The target is a putative cofilin/tropomyosin-type actin-binding protein from Hamiltosporidium.

Target sequence: MAHETVGLDEVKRESEKLKRRESIFVIFNIPSFKPVEFAILDTYERTNSSASGDAMDEKEMRKIFDICKSKIKKNSCCYVIYDFGFYRNDRAFRNMVCLITYIPDDHCSANDRVIYSNSGLLLTSSLSISKQMTFNSFEEFTFNNLVERCSSHKKN

Starting minibinder sequence: QSPALRRLQRLLDEAENSGDKESFYEAFRYFILYVYNDNNVEEPEADDEDFFDYFFFSNGKDLEAISYDDLADILRFLIALLEAIQ

Computed backbone of the complex, before any changes:
Amino acid sequence: MAHETVGLDEVKRESEKLKRRESIFVIFNIPSFKPVEFAILDTYERTNSSASGDAMDEKEMRKIFDICKSKIKKNSCCYVIYDFGFYRNDRAFRNMVCLITYIPDDHCSANDRVIYSNSGLLLTSSLSISKQMTFNSFEEFTFNNLVERCSSHKKN
Amino acid sequence: QSPALRRLQRLLDEAENSGDKESFYEAFRYFILYVYNDNNVEEPEADDEDFFDYFFFSNGKDLEAISYDDLADILRFLIALLEAIQ
Repeated sequence: MAHETVGLDEVKRESEKLKRRESIFVIFNIPSFKPVEFAILDTYERTNSSASGDAMDEKEMRKIFDICKSKIKKNSCCYVIYDFGFYRNDRAFRNMVCLITYIPDDHCSANDRVIYSNSGLLLTSSLSISKQMTFNSFEEFTFNNLVERCSSHKKN
Repeated sequence: QSPALRRLQRLLDEAENSGDKESFYEAFRYFILYVYNDNNVEEPEADDEDFFDYFFFSNGKDLEAISYDDLADILRFLIALLEAIQ
């Protein structure tokens, strides 16, 4: 019998909503690899006032990031699709859709590290997301590090 | 059904029949080279061995720690995901 993925269509749907500026972040994980299963853990809906695509106040951007980080389980692997707003160097505001892979090295299994790192590669293609980055500790997952990674010319 | 996906499925089938962890590493190697080099290329390019060595040094400790049964399940998961996105 053919095996089908569970929840991948939901992840794709939430990713498309984010790209339409309807949400700022989507958190999902892989609760099962037999069968293949993805699950939406949380989303952050964009308010009417922030839906315009205009530059956002940095204090508000940091607040939303803090909310995202508070929803991540520190000891478990997950993915975050993030419509990340930041200021380049000094004044140019940018938004960049990122796929963030969170793999807490101290707490996740070898199975999970292999699954998440390799599935992340496939997910960037499937979701048409060009910016991918990995964080290996909760302390490393910070707003400033996202700014640095998104400002880099390298794809790492 | 792409030729790369059929080859990967064949490598997994051979690995499961062999009962040999090295056969699973070959299937993983092909998956990595296919995904990293050119998601659409049937045959990876001339630097395939160097790329596998890089990946194995980065992930090899984990691959060695994973049981035979879990390696089979993980590769099956990755193949199913690859099939689902094509």

All structures and binding outcomes here are computed predictions, and none has been measured.

## Round 1: Y36S+L82I

In the starting binder, our first parent, Y36 has no steady contact and L82 rests against the target's L122. Would Y36S+L82I hurt the binder's grip?

No, predicted binding holds steady, and the parent stays. S36 remains off the target and I82 still meets L122, so either aliphatic shape seems to serve.

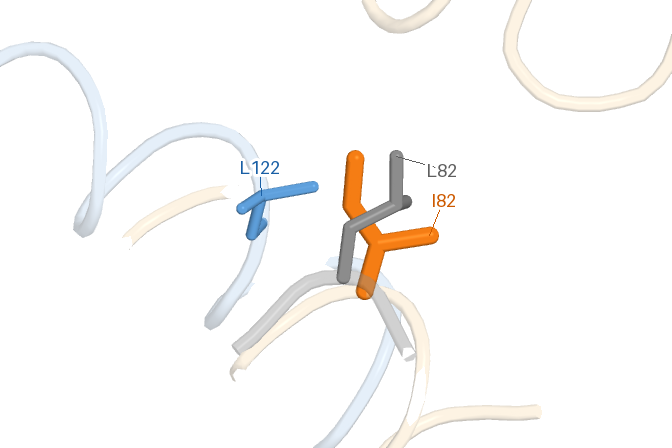
L82I beside target L122, with the old side chain gray, the new one orange and target residues blue. Here and below, any dashes link polar atoms that lie close in one sampled model; the text counts only contacts that most of the models share.

## Round 2: F28W+A84F

The binder's F28 touches target V114, and its A84 touches target T5. Does F28W+A84F leave binding intact?

No, it impairs predicted binding and is dropped. W28 keeps V114, F84 moves to target L8, and binder F31 loses target N118. The added bulk may unsettle the fit, though either mutation could be responsible.

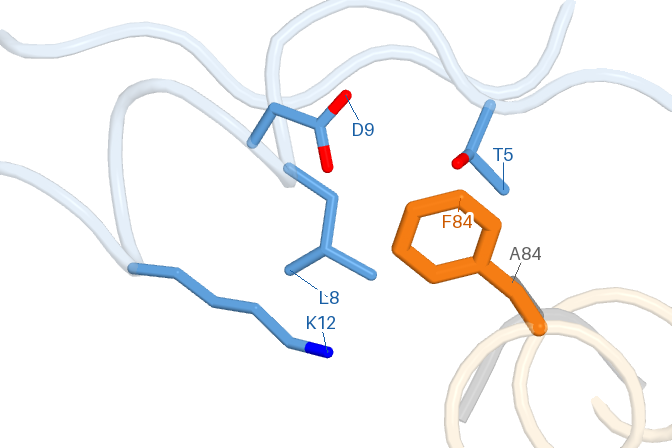
A84F with target T5, L8, D9 and K12.

## Round 3: D73N+I85Y

Binder D73 forms a salt bridge with target K34, while I85 lies against target L122 and S126. Before D73N+I85Y goes on an order sheet, does it hurt binding?

Yes, modelled binding suffers, so the parent stays. N73 touches target F33 and K34 but lacks the charge for a salt bridge, and Y85 trades L122 for target S125. Either loss could explain the decline.

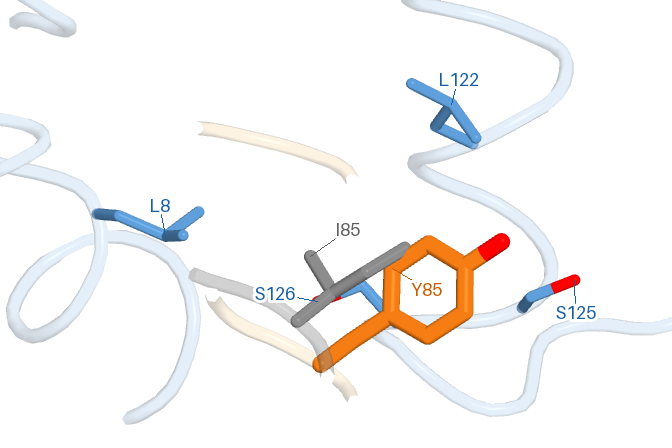
I85Y with target L8, L122, S125 and S126.

## Round 4: F77W

Binder F77 sits among the target's hydrophobic I30, F33, V36 and I115. Would F77W bind better or worse than the parent?

Neither: the prediction is about the same, and F77 stays. W77 keeps those neighbors and adds target F38 and S119. The patch apparently accepts a larger ring without rewarding it.

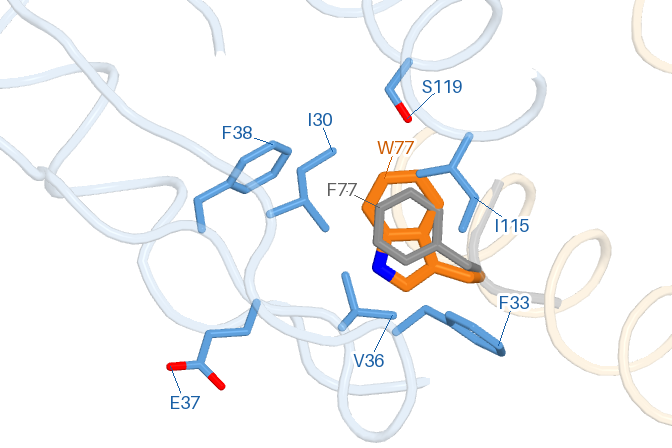
F77W with target I30, F33, V36, F38 and I115.

## Round 5: F28L+V35T+D62N+D70S

Binder F28 touches target V114, and V35 touches target L121 and L122. Binder D62 forms a salt bridge with target R113, and D70 hydrogen-bonds to target N111. Does F28L+V35T+D62N+D70S weaken the interaction?

No, the computed interaction is essentially unaffected, though the pose shifts, and the parent stays. T35 keeps both leucines and S70 keeps the hydrogen bond, while L28 only grazes the target and N62 disengages. The R113 salt bridge therefore looks dispensable.

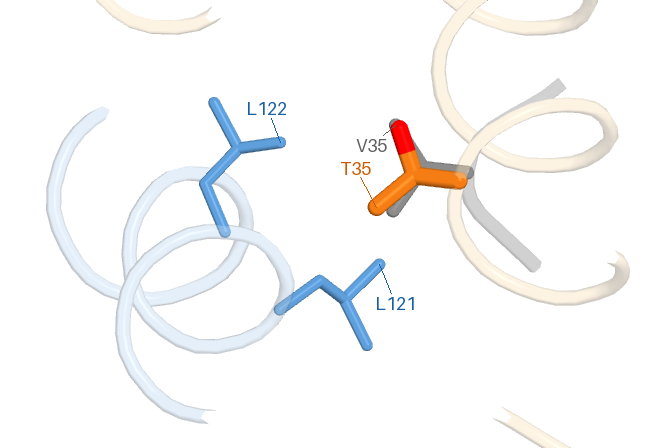
V35T with target L121 and L122.

## Round 6: E83D+I85L

Binder E83 makes no lasting contact, and I85 meets target L122 and S126. Would E83D+I85L loosen the binder's hold?

No, it is predicted to improve it, and this becomes the parent. D83 stays off the target, while L85 keeps its partners and adds target L8, which binder L81 now touches too. Better hydrophobic coverage is a plausible cause, although neither mutation is tested alone.

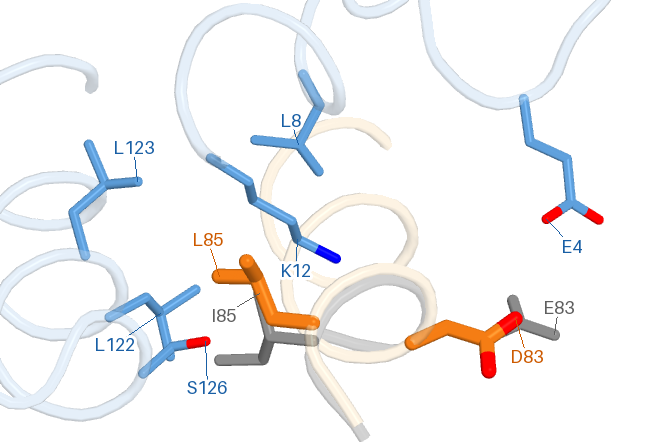
I85L and E83D with target L8, K12, L122 and S126.

## Round 7: I66K+L82F

The binder's loop residue I66 covers target A110, N111 and V114, and L82 adjoins target L122. Does I66K+L82F preserve binding?

No, predicted binding is impaired, and both are discarded. F82 keeps L122, while K66 hydrogen-bonds to N111 but leaves V114. Even with a new salt bridge from binder E42 to target K155, the lost nonpolar cover or the bulkier F82 may cost too much.

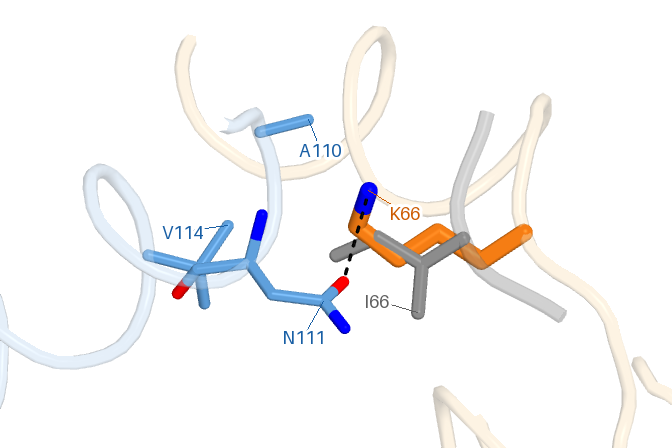
I66K with target A110, N111 and V114.

## Round 8: N59V+A80V+L81F+A84V

Binder N59 and A80 only brush the target. Binder L81 nestles among target L8, F38, S119 and L122, and A84 makes a backbone hydrogen bond to target K12. Does N59V+A80V+L81F+A84V hurt binding?

Yes, binding is expected to suffer, and the parent stays. V59 disengages, V80 meets target E4, F81 adds target L123, and V84 loses the K12 bond. Binder F77 also leaves target I115, suggesting that larger side chains displace their shared helix.

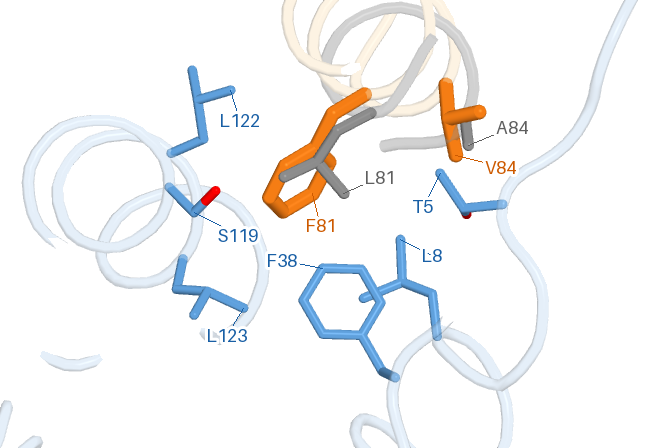
L81F and A84V with target T5, L8, F38, L122 and L123.

## Round 9: I74H

Binder I74 lies against target F33, N111 and I115. Would I74H bind better or worse than the parent?

Worse, by prediction, so I74 stays. H74 hydrogen-bonds to N111 and reaches target V114 but loses F33. A polar ring probably fits this largely hydrophobic spot less well than isoleucine, despite the new bond.

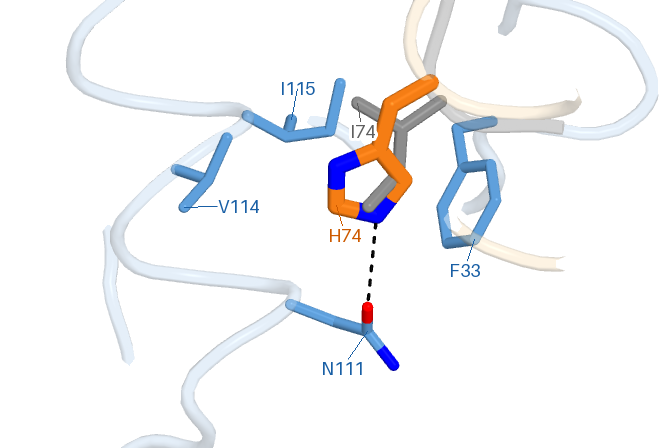
I74H with target F33, N111, V114 and I115.

## Round 10: Y36K+N39G+F55Y+L85M

Binder Y36 is off the target, N39 skims target S125, and F55 now touches target L121. Binder L85 meets target L8, L122 and S126. Does Y36K+N39G+F55Y+L85M weaken the interaction?

No, the modelled interaction tightens, giving a new parent. K36 and G39 make no steady contact, and Y55 moves to target S117. M85 gives up L122 but gains target K12 and L127. Methionine's flexible reach may help, but the credit belongs to the group.

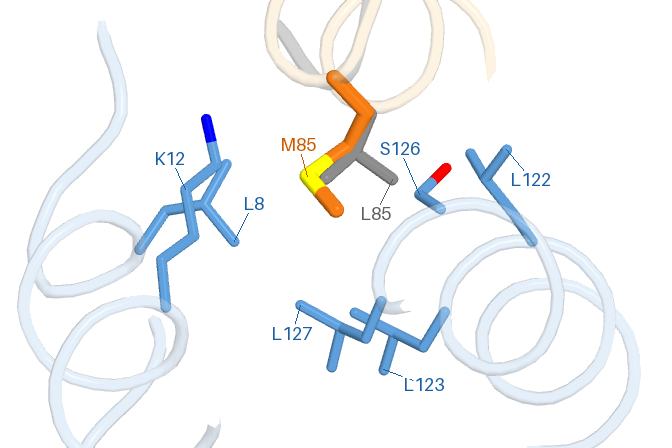
L85M with target L8, K12, L122, S126 and L127.

## Round 11: I66E+A84I

Binder I66 still covers target A110, N111 and V114, and the backbone of A84 bonds to target K12. Would I66E+A84I hurt the grip?

Yes, it would greatly weaken predicted binding, and the parent stays. E66 retains only A110, while I84 loses the K12 bond and touches target T5. As with lysine, a charge at 66 may suit the V114 surface poorly, though enlarging 84 could also be responsible.

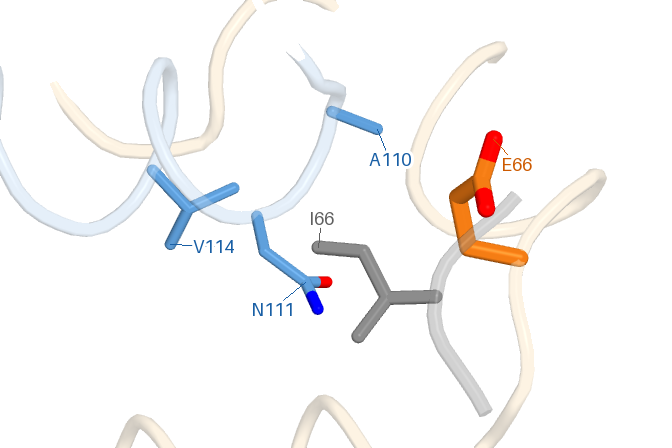
I66E with target A110, N111 and V114.

## Round 12: I74W

Binder I74 again sits against target F33, N111 and I115. Does I74W leave binding intact?

No, computed binding is severely impaired, and I74 is retained. Like histidine, W74 trades F33 for target V114, and now binder I66 and D70 lose their close fit against N111. This site seems too confined for a ring, even a hydrophobic one.

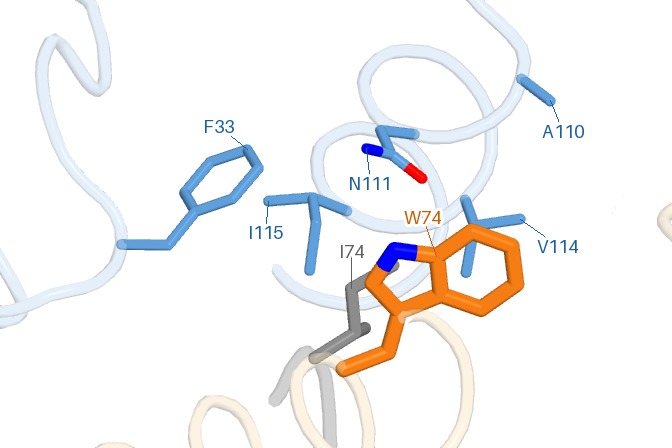
I74W with target F33, N111, V114 and I115.

## Round 13: Y55M+F56M+A80D+L81I

Binder Y55 touches target S117, F56 grazes target V114 and N118, and A80 meets target H3. Binder L81 occupies its hollow among target L8, F38, S119 and L122. Does Y55M+F56M+A80D+L81I hurt binding?

Yes, predicted binding suffers, and the set is dropped. M55 adds target L121 and M56 settles on V114, but D80 leaves H3 and I81 exchanges L8 and S119 for target V36. Binder A84 also loses its bond to target K12. Isoleucine may fill the hollow less well, though it is not tested alone.

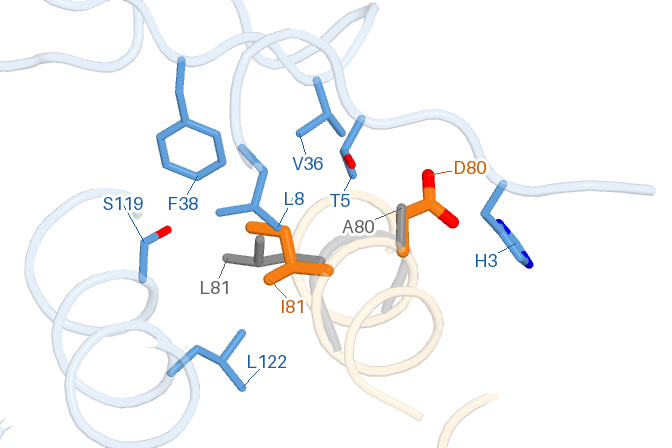
L81I and A80D with target H3, L8, V36, F38, S119 and L122.

## Round 14: A80T

Binder A80 rests against target H3. Would A80T bind better or worse than the parent?

Neither, since the prediction hardly moves, and A80 stays. T80 touches target V36 instead, and binder D83 loses a hydrogen bond to H3. Contacts with this end of the target chain appear to matter little.

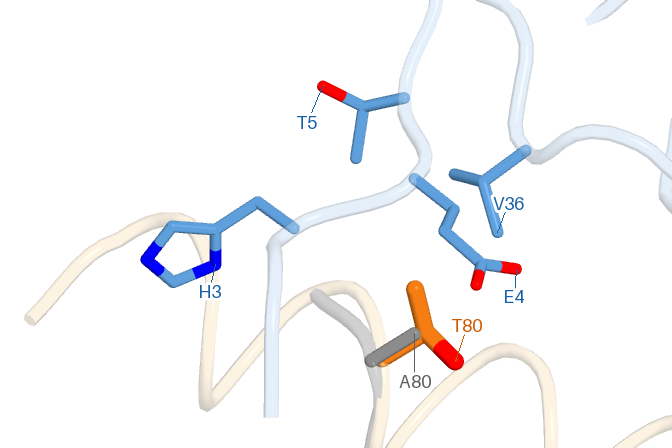
A80T with target H3, E4, T5 and V36.

## Round 15: K61I

Binder K61 sits in a loop with no steady target contact. Does K61I weaken the interaction?

No, the interaction is predicted to tighten, and this becomes the parent. I61 lands on target V114, binder Y55 gains a hydrogen bond to target N118, and binder N59 meets target S117. The added nonpolar cover and these adjustments apparently outweigh losing the salt bridge between binder D62 and target R113.

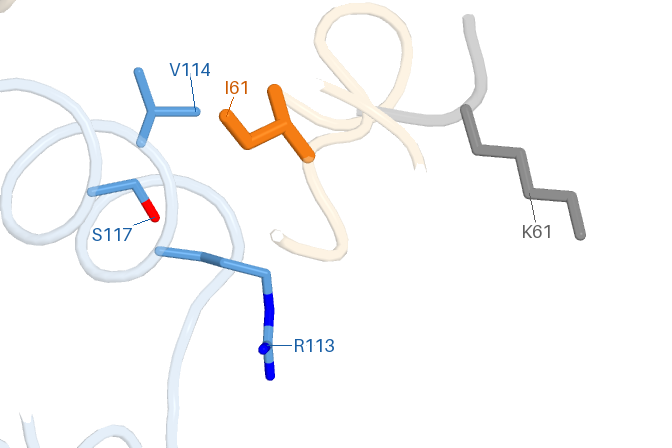
K61I with target R113, V114 and S117, the old binder laid onto the new pose.

## Round 16: L81Y

Binder L81 remains surrounded by target L8, F38, S119 and L122. Would L81Y hurt the binder's grip?

Yes, modelled binding weakens sharply, so L81 stays. Y81 hydrogen-bonds to target S126, but binder F77 loses target I30, F33 and I115. Echoing the variant with F81, a ring here seems to push F77 from its patch.

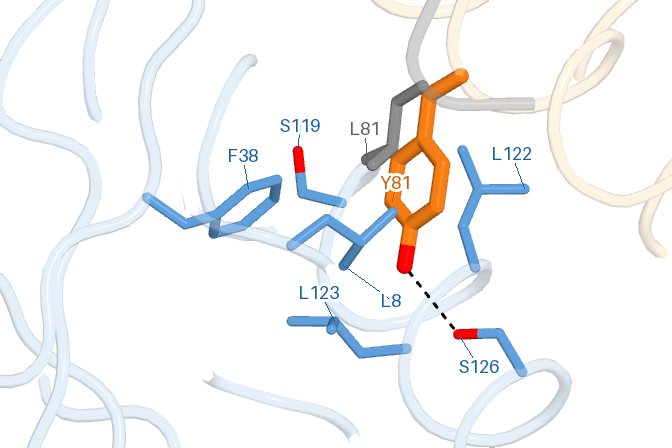
L81Y with target L8, F38, S119, L122 and S126.

## Round 17: Y25E+F56N

Neither Y25 nor F56 of the binder has a steady target contact in this parent. Does Y25E+F56N leave binding intact?

Yes, predicted binding is essentially untouched, and the parent stays. E25 and N56 also remain clear of the target, which probably explains why polar replacements are tolerated.

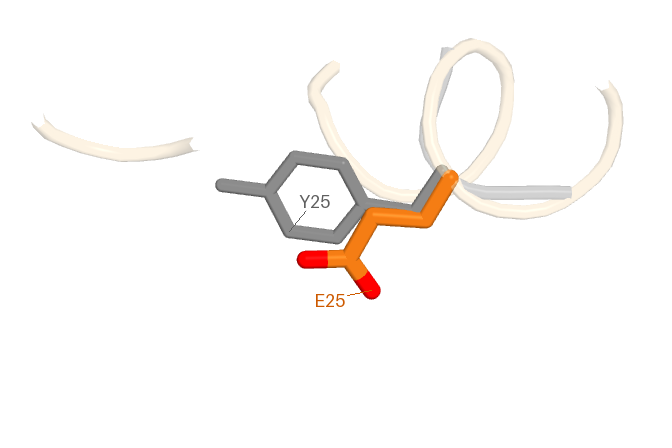
Y25E, with no target residue close enough to be drawn.

## Round 18: F31S

Binder F31 lies across target N118 and L122. Before you order F31S, does it hurt binding?

Yes, computed binding suffers, and F31 is kept. S31 loses L122 and only brushes N118. Serine is probably too small and polar to cover the surface that the ring did.

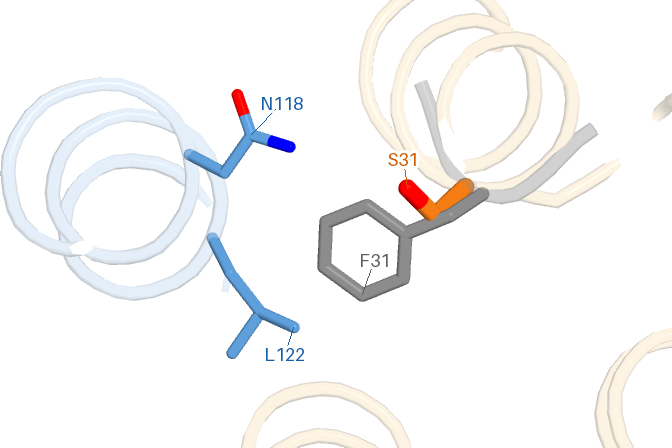
F31S with target N118 and L122.

## What this target wants

The best design is the parent from round 15. It differs from the start by Y36K+N39G+F55Y+K61I+E83D+I85M, has a confidently modelled interface, and is predicted to bind far better.

Final sequence: QSPALRRLQRLLDEAENSGDKESFYEAFRYFILYVKNDGNVEEPEADDEDFFDYYFFSNGIDLEAISYDDLADILRFLIALLDAMQ

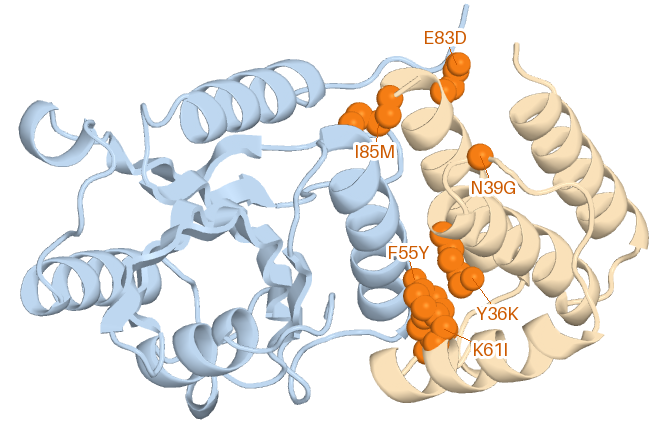
The whole final complex, with the target pale blue, the binder pale orange and side chains that differ from the start as orange spheres.

The predictions favor closely fitted hydrophobic side chains along the binder's last helix. They prefer isoleucine at 74 against target F33 and I115, and leucine at 81 among target L8, F38 and L122. Position 77 accepts phenylalanine or tryptophan. Leucine and then methionine at 85, both reaching target L8, accompany predicted gains, though always with other mutations.

Elsewhere, the predictions favor binder F31 over target N118 and L122, and nonpolar loop residues around target V114, most clearly I61 and probably I66. The binder's Y55 and D70 hydrogen-bond to target N118 and N111, and its D73 pairs with target K34, but none of these is tested alone. Binder positions 25, 36 and 56 tolerate polar residues.

The clearest things to avoid are rings at binder positions 74 and 81 and shrinking F31 to serine. Charges at 66 and larger residues at 84 are also suspect, appearing only in combinations predicted to bind worse. At 66, 74 and 81, variants that gain a hydrogen bond while giving up hydrophobic contact all come out behind in the predictions.